Side-chain edits in a minibinder against a Phytoplasma protein

The target is a lysidine-tRNA(Ile) synthetase C-terminal domain-containing protein from Phytoplasma, or possibly one domain of it.

Target sequence: MNIVIQKNIILVLLERKKINKNFVLINNIITLLNNKNKPYFEMKLNDQWQISKKYYKWQLTSVVRTENNINTLKTILYFHHDHKIYPSHMIQKEIFYSNGQIIFPLIIRTRRSGDVLQFKFGKQKLKKFLINRKIPITQRQKLLLIADQTQKIIWIPYLYCNETLGEGKIITLAVEAPKIFKYCVI

Starting binder sequence: MRKVFPTFELIPRLKNGEVTASVSLDEDGEILEAYFLIPLDENEIILAENLEQAKKVAKERGMSEPAREFIKDALEIAKELFRAIYGR

In silico complex, binder last:
């Protein structure tokens, strides 16, 4: 791409985010954007925004003085409306469903009293399911699951996928394995 | 990665990480997928599967004006970043 065109696009971005227009900064951004051999970098755009690259993923984040809320913003769930293959360090599942069987938006949460899993042969209380799988009590409290708006459990990474939702549509869900407890499998 | 579609995770500095966006674009810079994560508390995160659903959640939850403005702008921010980085 022509360097003049890249500078104009960067200027538009800087104006929309009230970023100070500075020719030195703009040239530094263009130089970093053209460095294709670096697996990651990060660069402050101004006193409010930073851009970073980590392998193939770009992040635009607020530059923040000393707030340690970074861990609360890390994406733990990835979503796609069709089949998708995620990197091998992620746990993924394709969920098949028909119209009306999943009520969006989805909810990522810990278990609640009275949670129930659906199977083709009937329902089972989540507590009983976890006991039968010999999941330690400490891990049961930290277990993350994905449910819909009616609290129907759709997926529990490693442990459960709802196969009673019908067919015709697909969503793909993935989570980063280091953030999900690897449950003991017997 | 061979055929990786660019993904932009947009993480604004909002109170308690009130909302983030994940926007994937195809090789032509068109939106392939966009979803929003809205933490409600320590134990619950809502995944809004598209922009219109995120707007509905933001209204129903009474989210802050900065969070709602971020939701409105997220797709355009991702497209502009794509153009700056990939020259499209």

All structures here are predicted, and every binding outcome is computed from them rather than measured.

The first trial applies Leu37Tyr/Asn43Thr to the starting binder, the initial parent, and predicted binding is far weaker. In the parent, strand residue Leu37 only grazes the target's Thr75 and Leu77, while loop residue Asn43 forms a backbone hydrogen bond with the target's Thr110. The variant cannot be placed reliably on the target, so its contacts offer no explanation. Both edits are dropped.

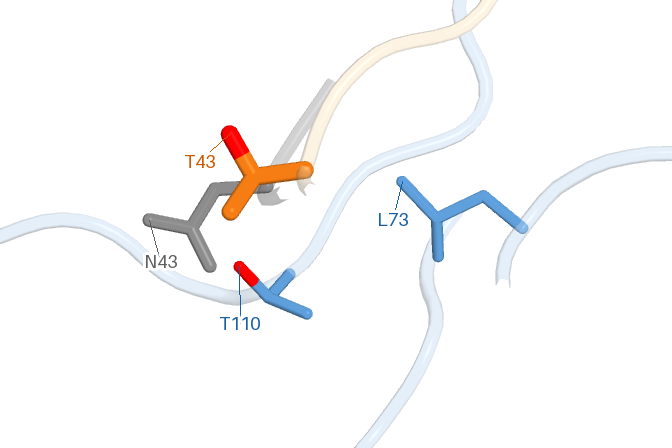
Asn43Thr beside the target's Leu73 and Thr110, with the old side chain gray, the new one orange and target residues blue. Throughout, dashed lines are the polar contacts of just the one model drawn; only those that persist from model to model count as bonds in the text.

With Glu33Phe, in the binder's third strand, predicted binding is about the same. The glutamate packs against the target's Phe79, His80 and His81 and hydrogen-bonds to His81. Phenylalanine gives up those bonds but still lies against both histidines, and its broad ring may make up for the loss. The parent is retained.

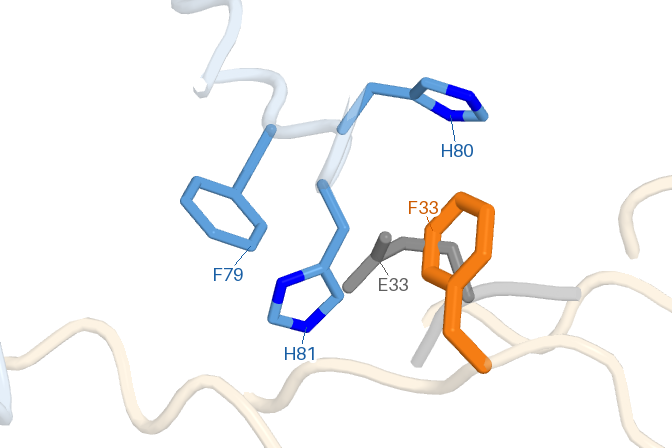
Glu33Phe with the target's Phe79, His80 and His81.

Arg13His/Leu47Ile is expected to be a much weaker binder. The parent's Arg13, in the first strand, hardly reaches the target, whereas Leu47, in the fourth, rests on the target's Leu77, Phe79 and Leu106 and pairs its backbone with Leu106. No dependable binding geometry emerges for the variant, and the two edits cannot be told apart. Neither is kept.

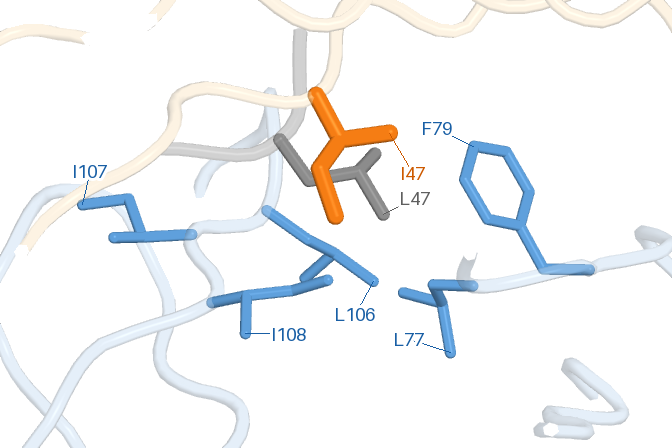
Leu47Ile among the target's Leu77, Phe79, Leu106, Ile107 and Ile108.

The next trial, Arg13Asn/Ala84Leu, gives stronger predicted binding. Asn13 settles against the target's Ser62, which the arginine only brushed. In the binder's second helix, Ala84 touches the target's Ile9, while the larger leucine reaches Ile19 and Ile26. Burying more hydrophobic surface could help, but the binder also shifts on the target, and neither edit can be credited separately. This design becomes the parent.

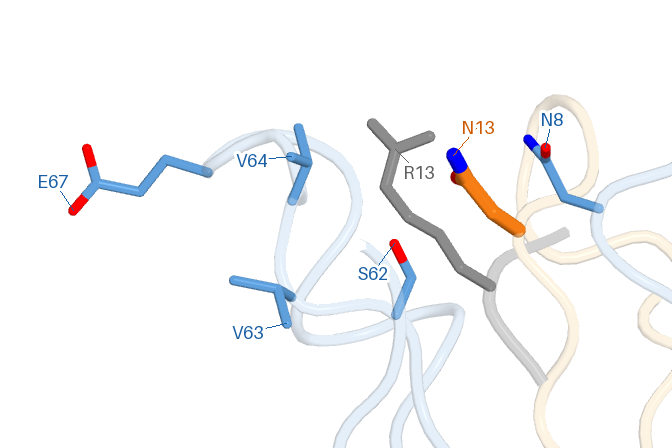
Arg13Asn near the target's Ser62, Val63 and Val64.

Ile11Leu leaves predicted binding essentially unchanged. Either side chain packs on the target's Thr61, and the backbone hydrogen bond to the target's Leu60 persists. The binder's Pro12 gains contact with the target's Trp49, to no evident benefit. Position 11 seems indifferent to where its side chain branches, and the parent stands.

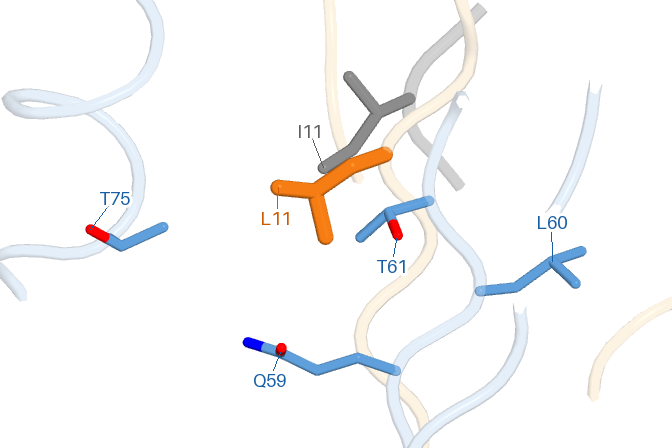
Ile11Leu with the target's Gln59, Leu60, Thr61 and Thr75.

For Glu44Lys/Leu47Met, predicted binding is weaker. The binder's loop residue Glu44 forms a salt bridge with the target's Arg112, which a positively charged lysine cannot do. Met47 keeps most of the leucine's contacts but misses the target's Ile108. The binder also moves, and its Leu10 and Leu81 come off the target's Leu60. Any of these losses could contribute, and the pair is discarded.

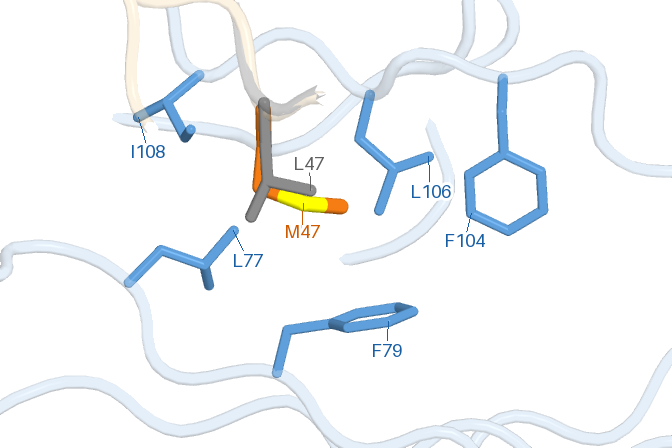
Leu47Met among the target's Leu77, Phe79, Phe104, Leu106 and Ile108.

Pro12Leu, in the first strand, is expected to be a stronger binder. Proline only skims the target's Trp49, whereas leucine packs against it. The binder repositions, and its Ile11 and Asn13 gain hydrogen bonds to the target's Ser62. Proline lacks a backbone amide hydrogen and fits poorly in a regular strand, so replacing it probably helps extend the strand pairing as well as cover the tryptophan. The edit is carried forward.

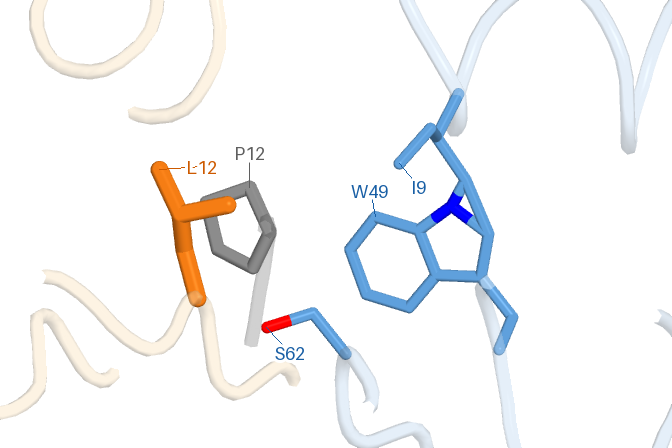
Pro12Leu with the target's Ile9, Trp49 and Ser62.

Made on its own, Leu47Ile weakens predicted binding. Isoleucine preserves the packing on the target's Leu77 and Phe79 and the backbone bond to Leu106, and even adds packing on Leu106 and Ile108. Elsewhere, the binder's Glu33 loses a hydrogen bond to the target's His81. The local contacts do not explain the decline, though branching next to the backbone may fit this site less comfortably. Leucine stays.

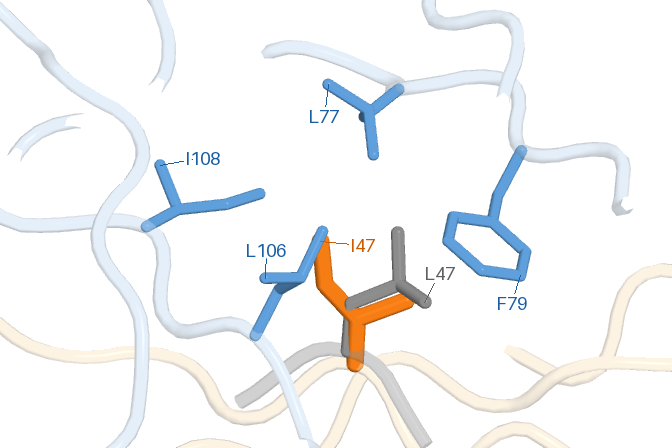
Leu47Ile against the target's Leu77, Phe79, Leu106 and Ile108.

Asn43Gln/Leu47Met is also expected to be a weaker binder than the parent. Neither amide at position 43 makes more than glancing contact, and methionine reproduces the leucine's contacts at 47. The binder's Glu42 gains a backbone bond to the target's Leu73, while its Glu33 again loses a bond to the target's His81. The cause remains unclear, and both edits are set aside.

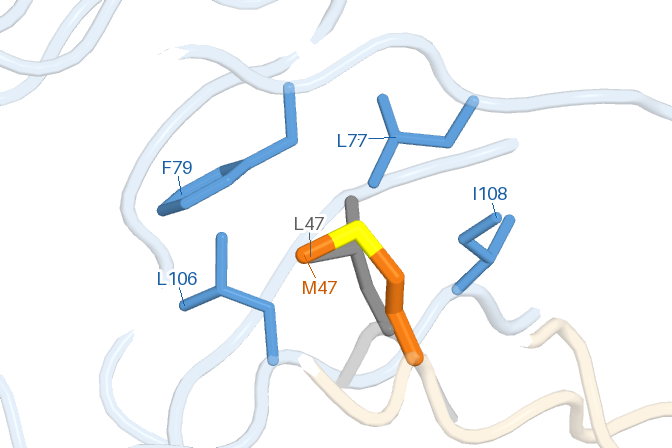
Leu47Met beside the target's Leu77, Phe79, Leu106 and Ile108.

With Glu9Tyr, predicted binding becomes weaker. This first-strand glutamate forms a salt bridge with the target's Lys57 and a hydrogen bond with Gln59. Tyrosine keeps the backbone pairing with the target's Trp58 and Leu60 and packs on Lys57 and Tyr78, but forfeits both side-chain bonds. Aromatic packing appears a poor substitute for a complementary charge here, and the glutamate remains.

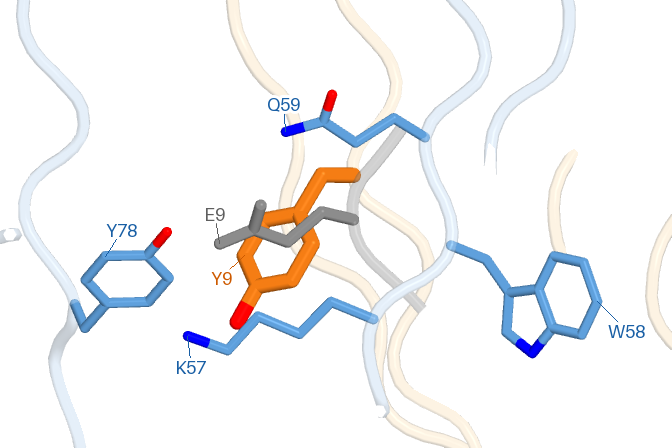
Glu9Tyr with the target's Lys57, Trp58, Gln59 and Tyr78.

Leu84Ala restores a starting residue and makes little difference to predicted binding. In the current parent, leucine packs on the target's Ile29, while alanine touches Ile9 and forms a backbone hydrogen bond to Gln6. The helix can apparently rest on the target either way, which cautions against crediting leucine with the earlier gain. The parent keeps Leu84.

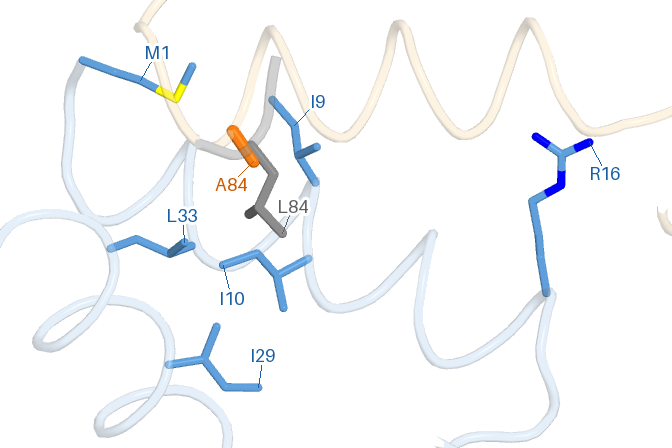
Leu84Ala near the target's Ile9, Ile10, Ile29 and Leu33.

Glu33Val yields a design expected to be a weaker binder. Here the glutamate hydrogen-bonds to the target's His80 and His81, whereas valine merely packs on His80. Phenylalanine, tolerated in an earlier parent, also lacked these bonds but covered both histidines. The site therefore seems to need either polar bonding or broad contact, and the short valine supplies neither. The edit is dropped.

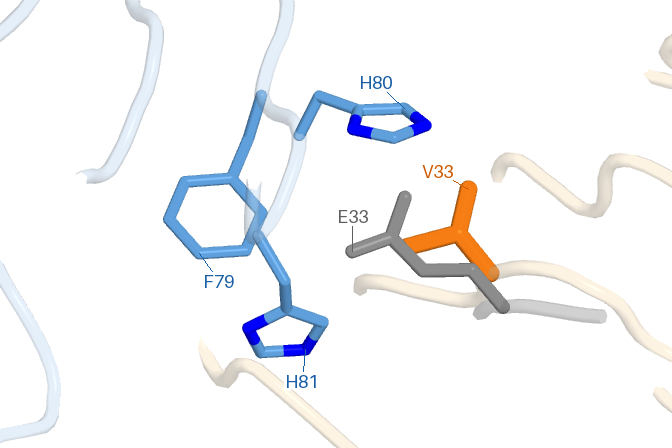
Glu33Val with the target's Phe79, His80 and His81.

After Asn13Arg, another reversion, predicted binding stays level. Arginine loses the asparagine's hydrogen bond to the backbone of the target's Ser62, but keeps its own backbone bond to that serine, still packs on Val64 and adds Thr61. Neither half of Arg13Asn/Ala84Leu thus proves essential when reverted singly in this later parent. Asn13 is retained.

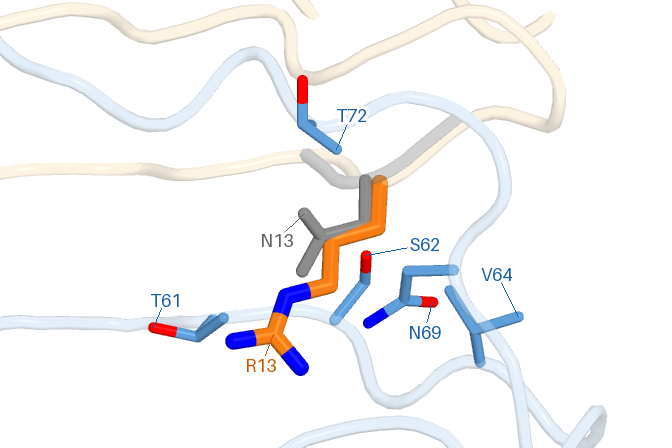
Asn13Arg near the target's Thr61, Ser62 and Val64.

Phe8Met/Leu10Lys makes predicted binding far weaker. The parent's Phe8 and Leu10, on one face of the first strand, pack on the target's Trp58 and Leu60, and neither replacement holds a stable contact. The binder is displaced, and its Thr7 loses backbone bonds to the target's Tyr56 and Trp58. Burying a lysine in a hydrophobic site is a plausible cause, although losing the aromatic ring may matter too. The parent is unchanged.

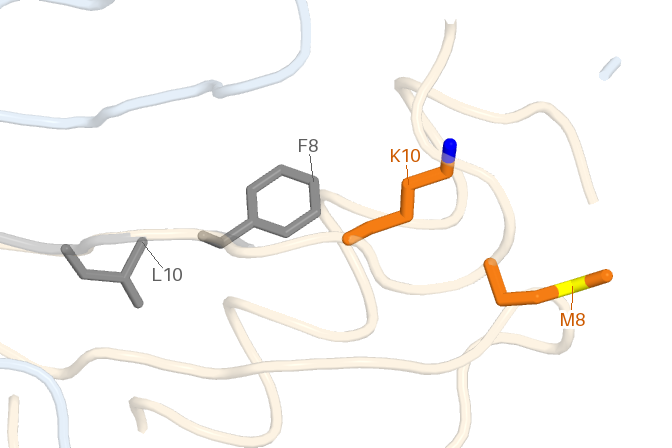
Phe8Met/Leu10Lys, with the old binder laid onto the new pose and no target residue near enough to be drawn.

Predicted binding is much the same with Ile11Val. The shorter side chain no longer reaches the target's Gln59, but still packs on Thr61, and the backbone bonds to Leu60 and Ser62 survive. Taken with the leucine variant, this suggests that position 11 works mainly through its backbone. Isoleucine is kept.

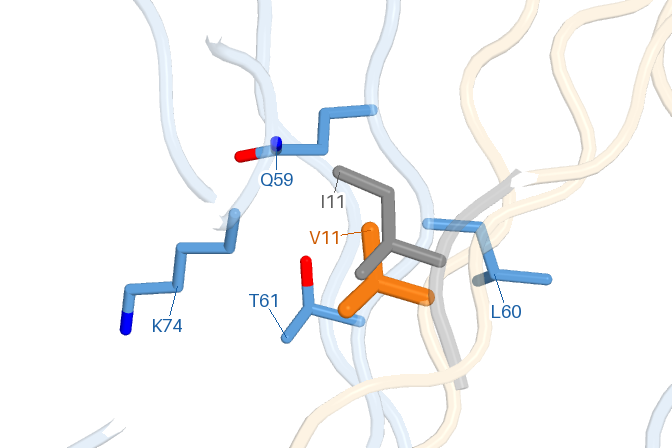
Ile11Val with the target's Gln59, Leu60, Thr61 and Lys74.

Ser24Glu, in the binder's second strand, gives stronger predicted binding. Serine makes no lasting contact with the target, while the longer, negatively charged glutamate forms a salt bridge with the target's Lys84. Among smaller changes, the binder's Leu84 gains packing on the target's Leu33, and the binder's Glu33 loses its bond to the target's His80. The new charge pair is the likeliest source of the gain, and this design becomes the parent.

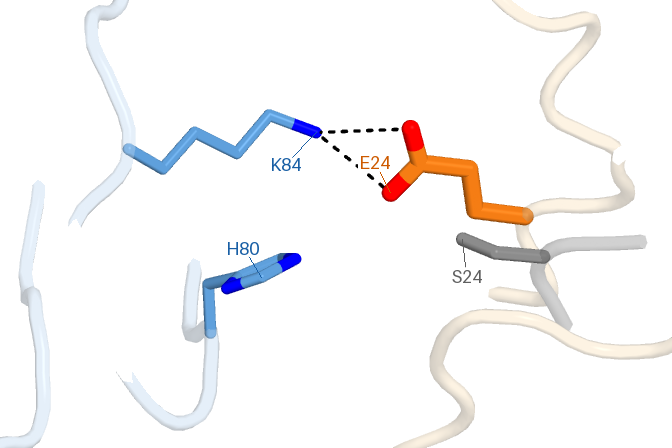
Ser24Glu with the target's His80 and Lys84.

Leu12His/Glu18Arg brings no appreciable change in predicted binding. Histidine packs on the target's Trp49 as leucine does and adds a hydrogen bond to Ser62. At position 18, in the binder's second strand, both glutamate and arginine only graze the target. The preserved tryptophan contact may explain the tolerance, though offsetting effects cannot be excluded. The parent is retained.

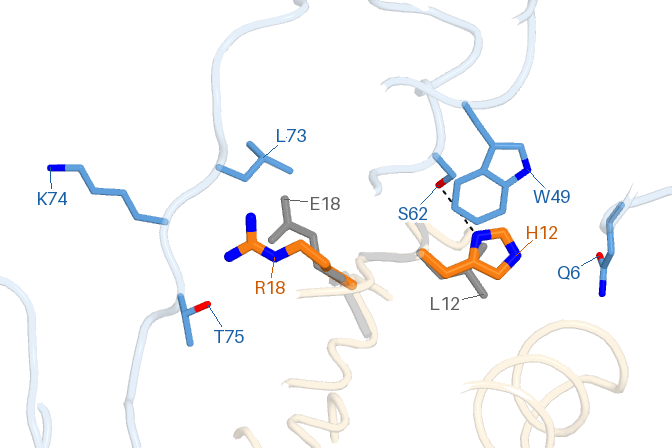
Leu12His/Glu18Arg near the target's Trp49, Ser62, Leu73, Lys74 and Thr75.

The best design overall carries Pro12Leu/Arg13Asn/Ser24Glu/Ala84Leu. It is expected to be a far stronger binder than the starting design, and its interface is predicted with confidence.

Final binder sequence: MRKVFPTFELILNLKNGEVTASVELDEDGEILEAYFLIPLDENEIILAENLEQAKKVAKERGMSEPAREFIKDALEIAKELFRLIYGR

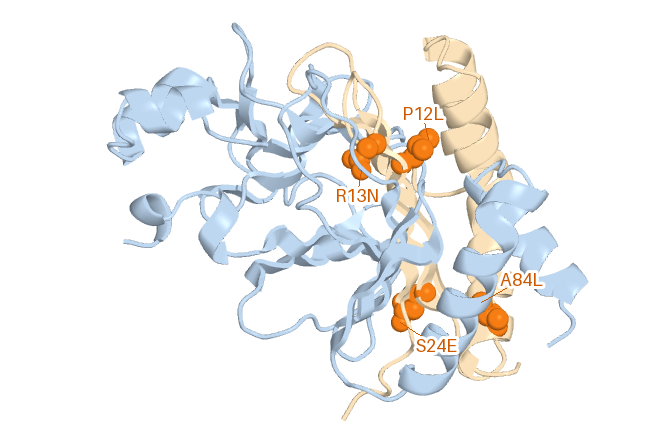
The final complex, with the target pale blue, the binder pale orange and side chains that differ from the start as orange spheres.

Against this target, the predictions favor a binder that pairs backbones along two strands, with its residues 7 to 13 following the target's Tyr56 to Ser62, and its Ile45 and Leu47 meeting the target's Ile108 and Leu106. They favor hydrophobic side chains at binder positions 8 and 10, over the target's Trp58 and Leu60, a residue at 12 that can cover the target's Trp49, and leucine at 47 against the target's Leu77 and Phe79. Glutamates suit binder positions 9 and 24, facing the target's Lys57 and Lys84, and probably 44, facing its Arg112. Binder position 33 does best with hydrogen bonding or a broad ring against the target's His80 and His81, while positions 11, 13 and 84 allow some latitude.

The predictions argue against proline at binder position 12, tyrosine at 9, valine at 33 and isoleucine at 47. Lysine at 10 or 44, methionine at 8 or 47, and Leu37Tyr/Asn43Thr are also best avoided, although that evidence comes only from paired edits.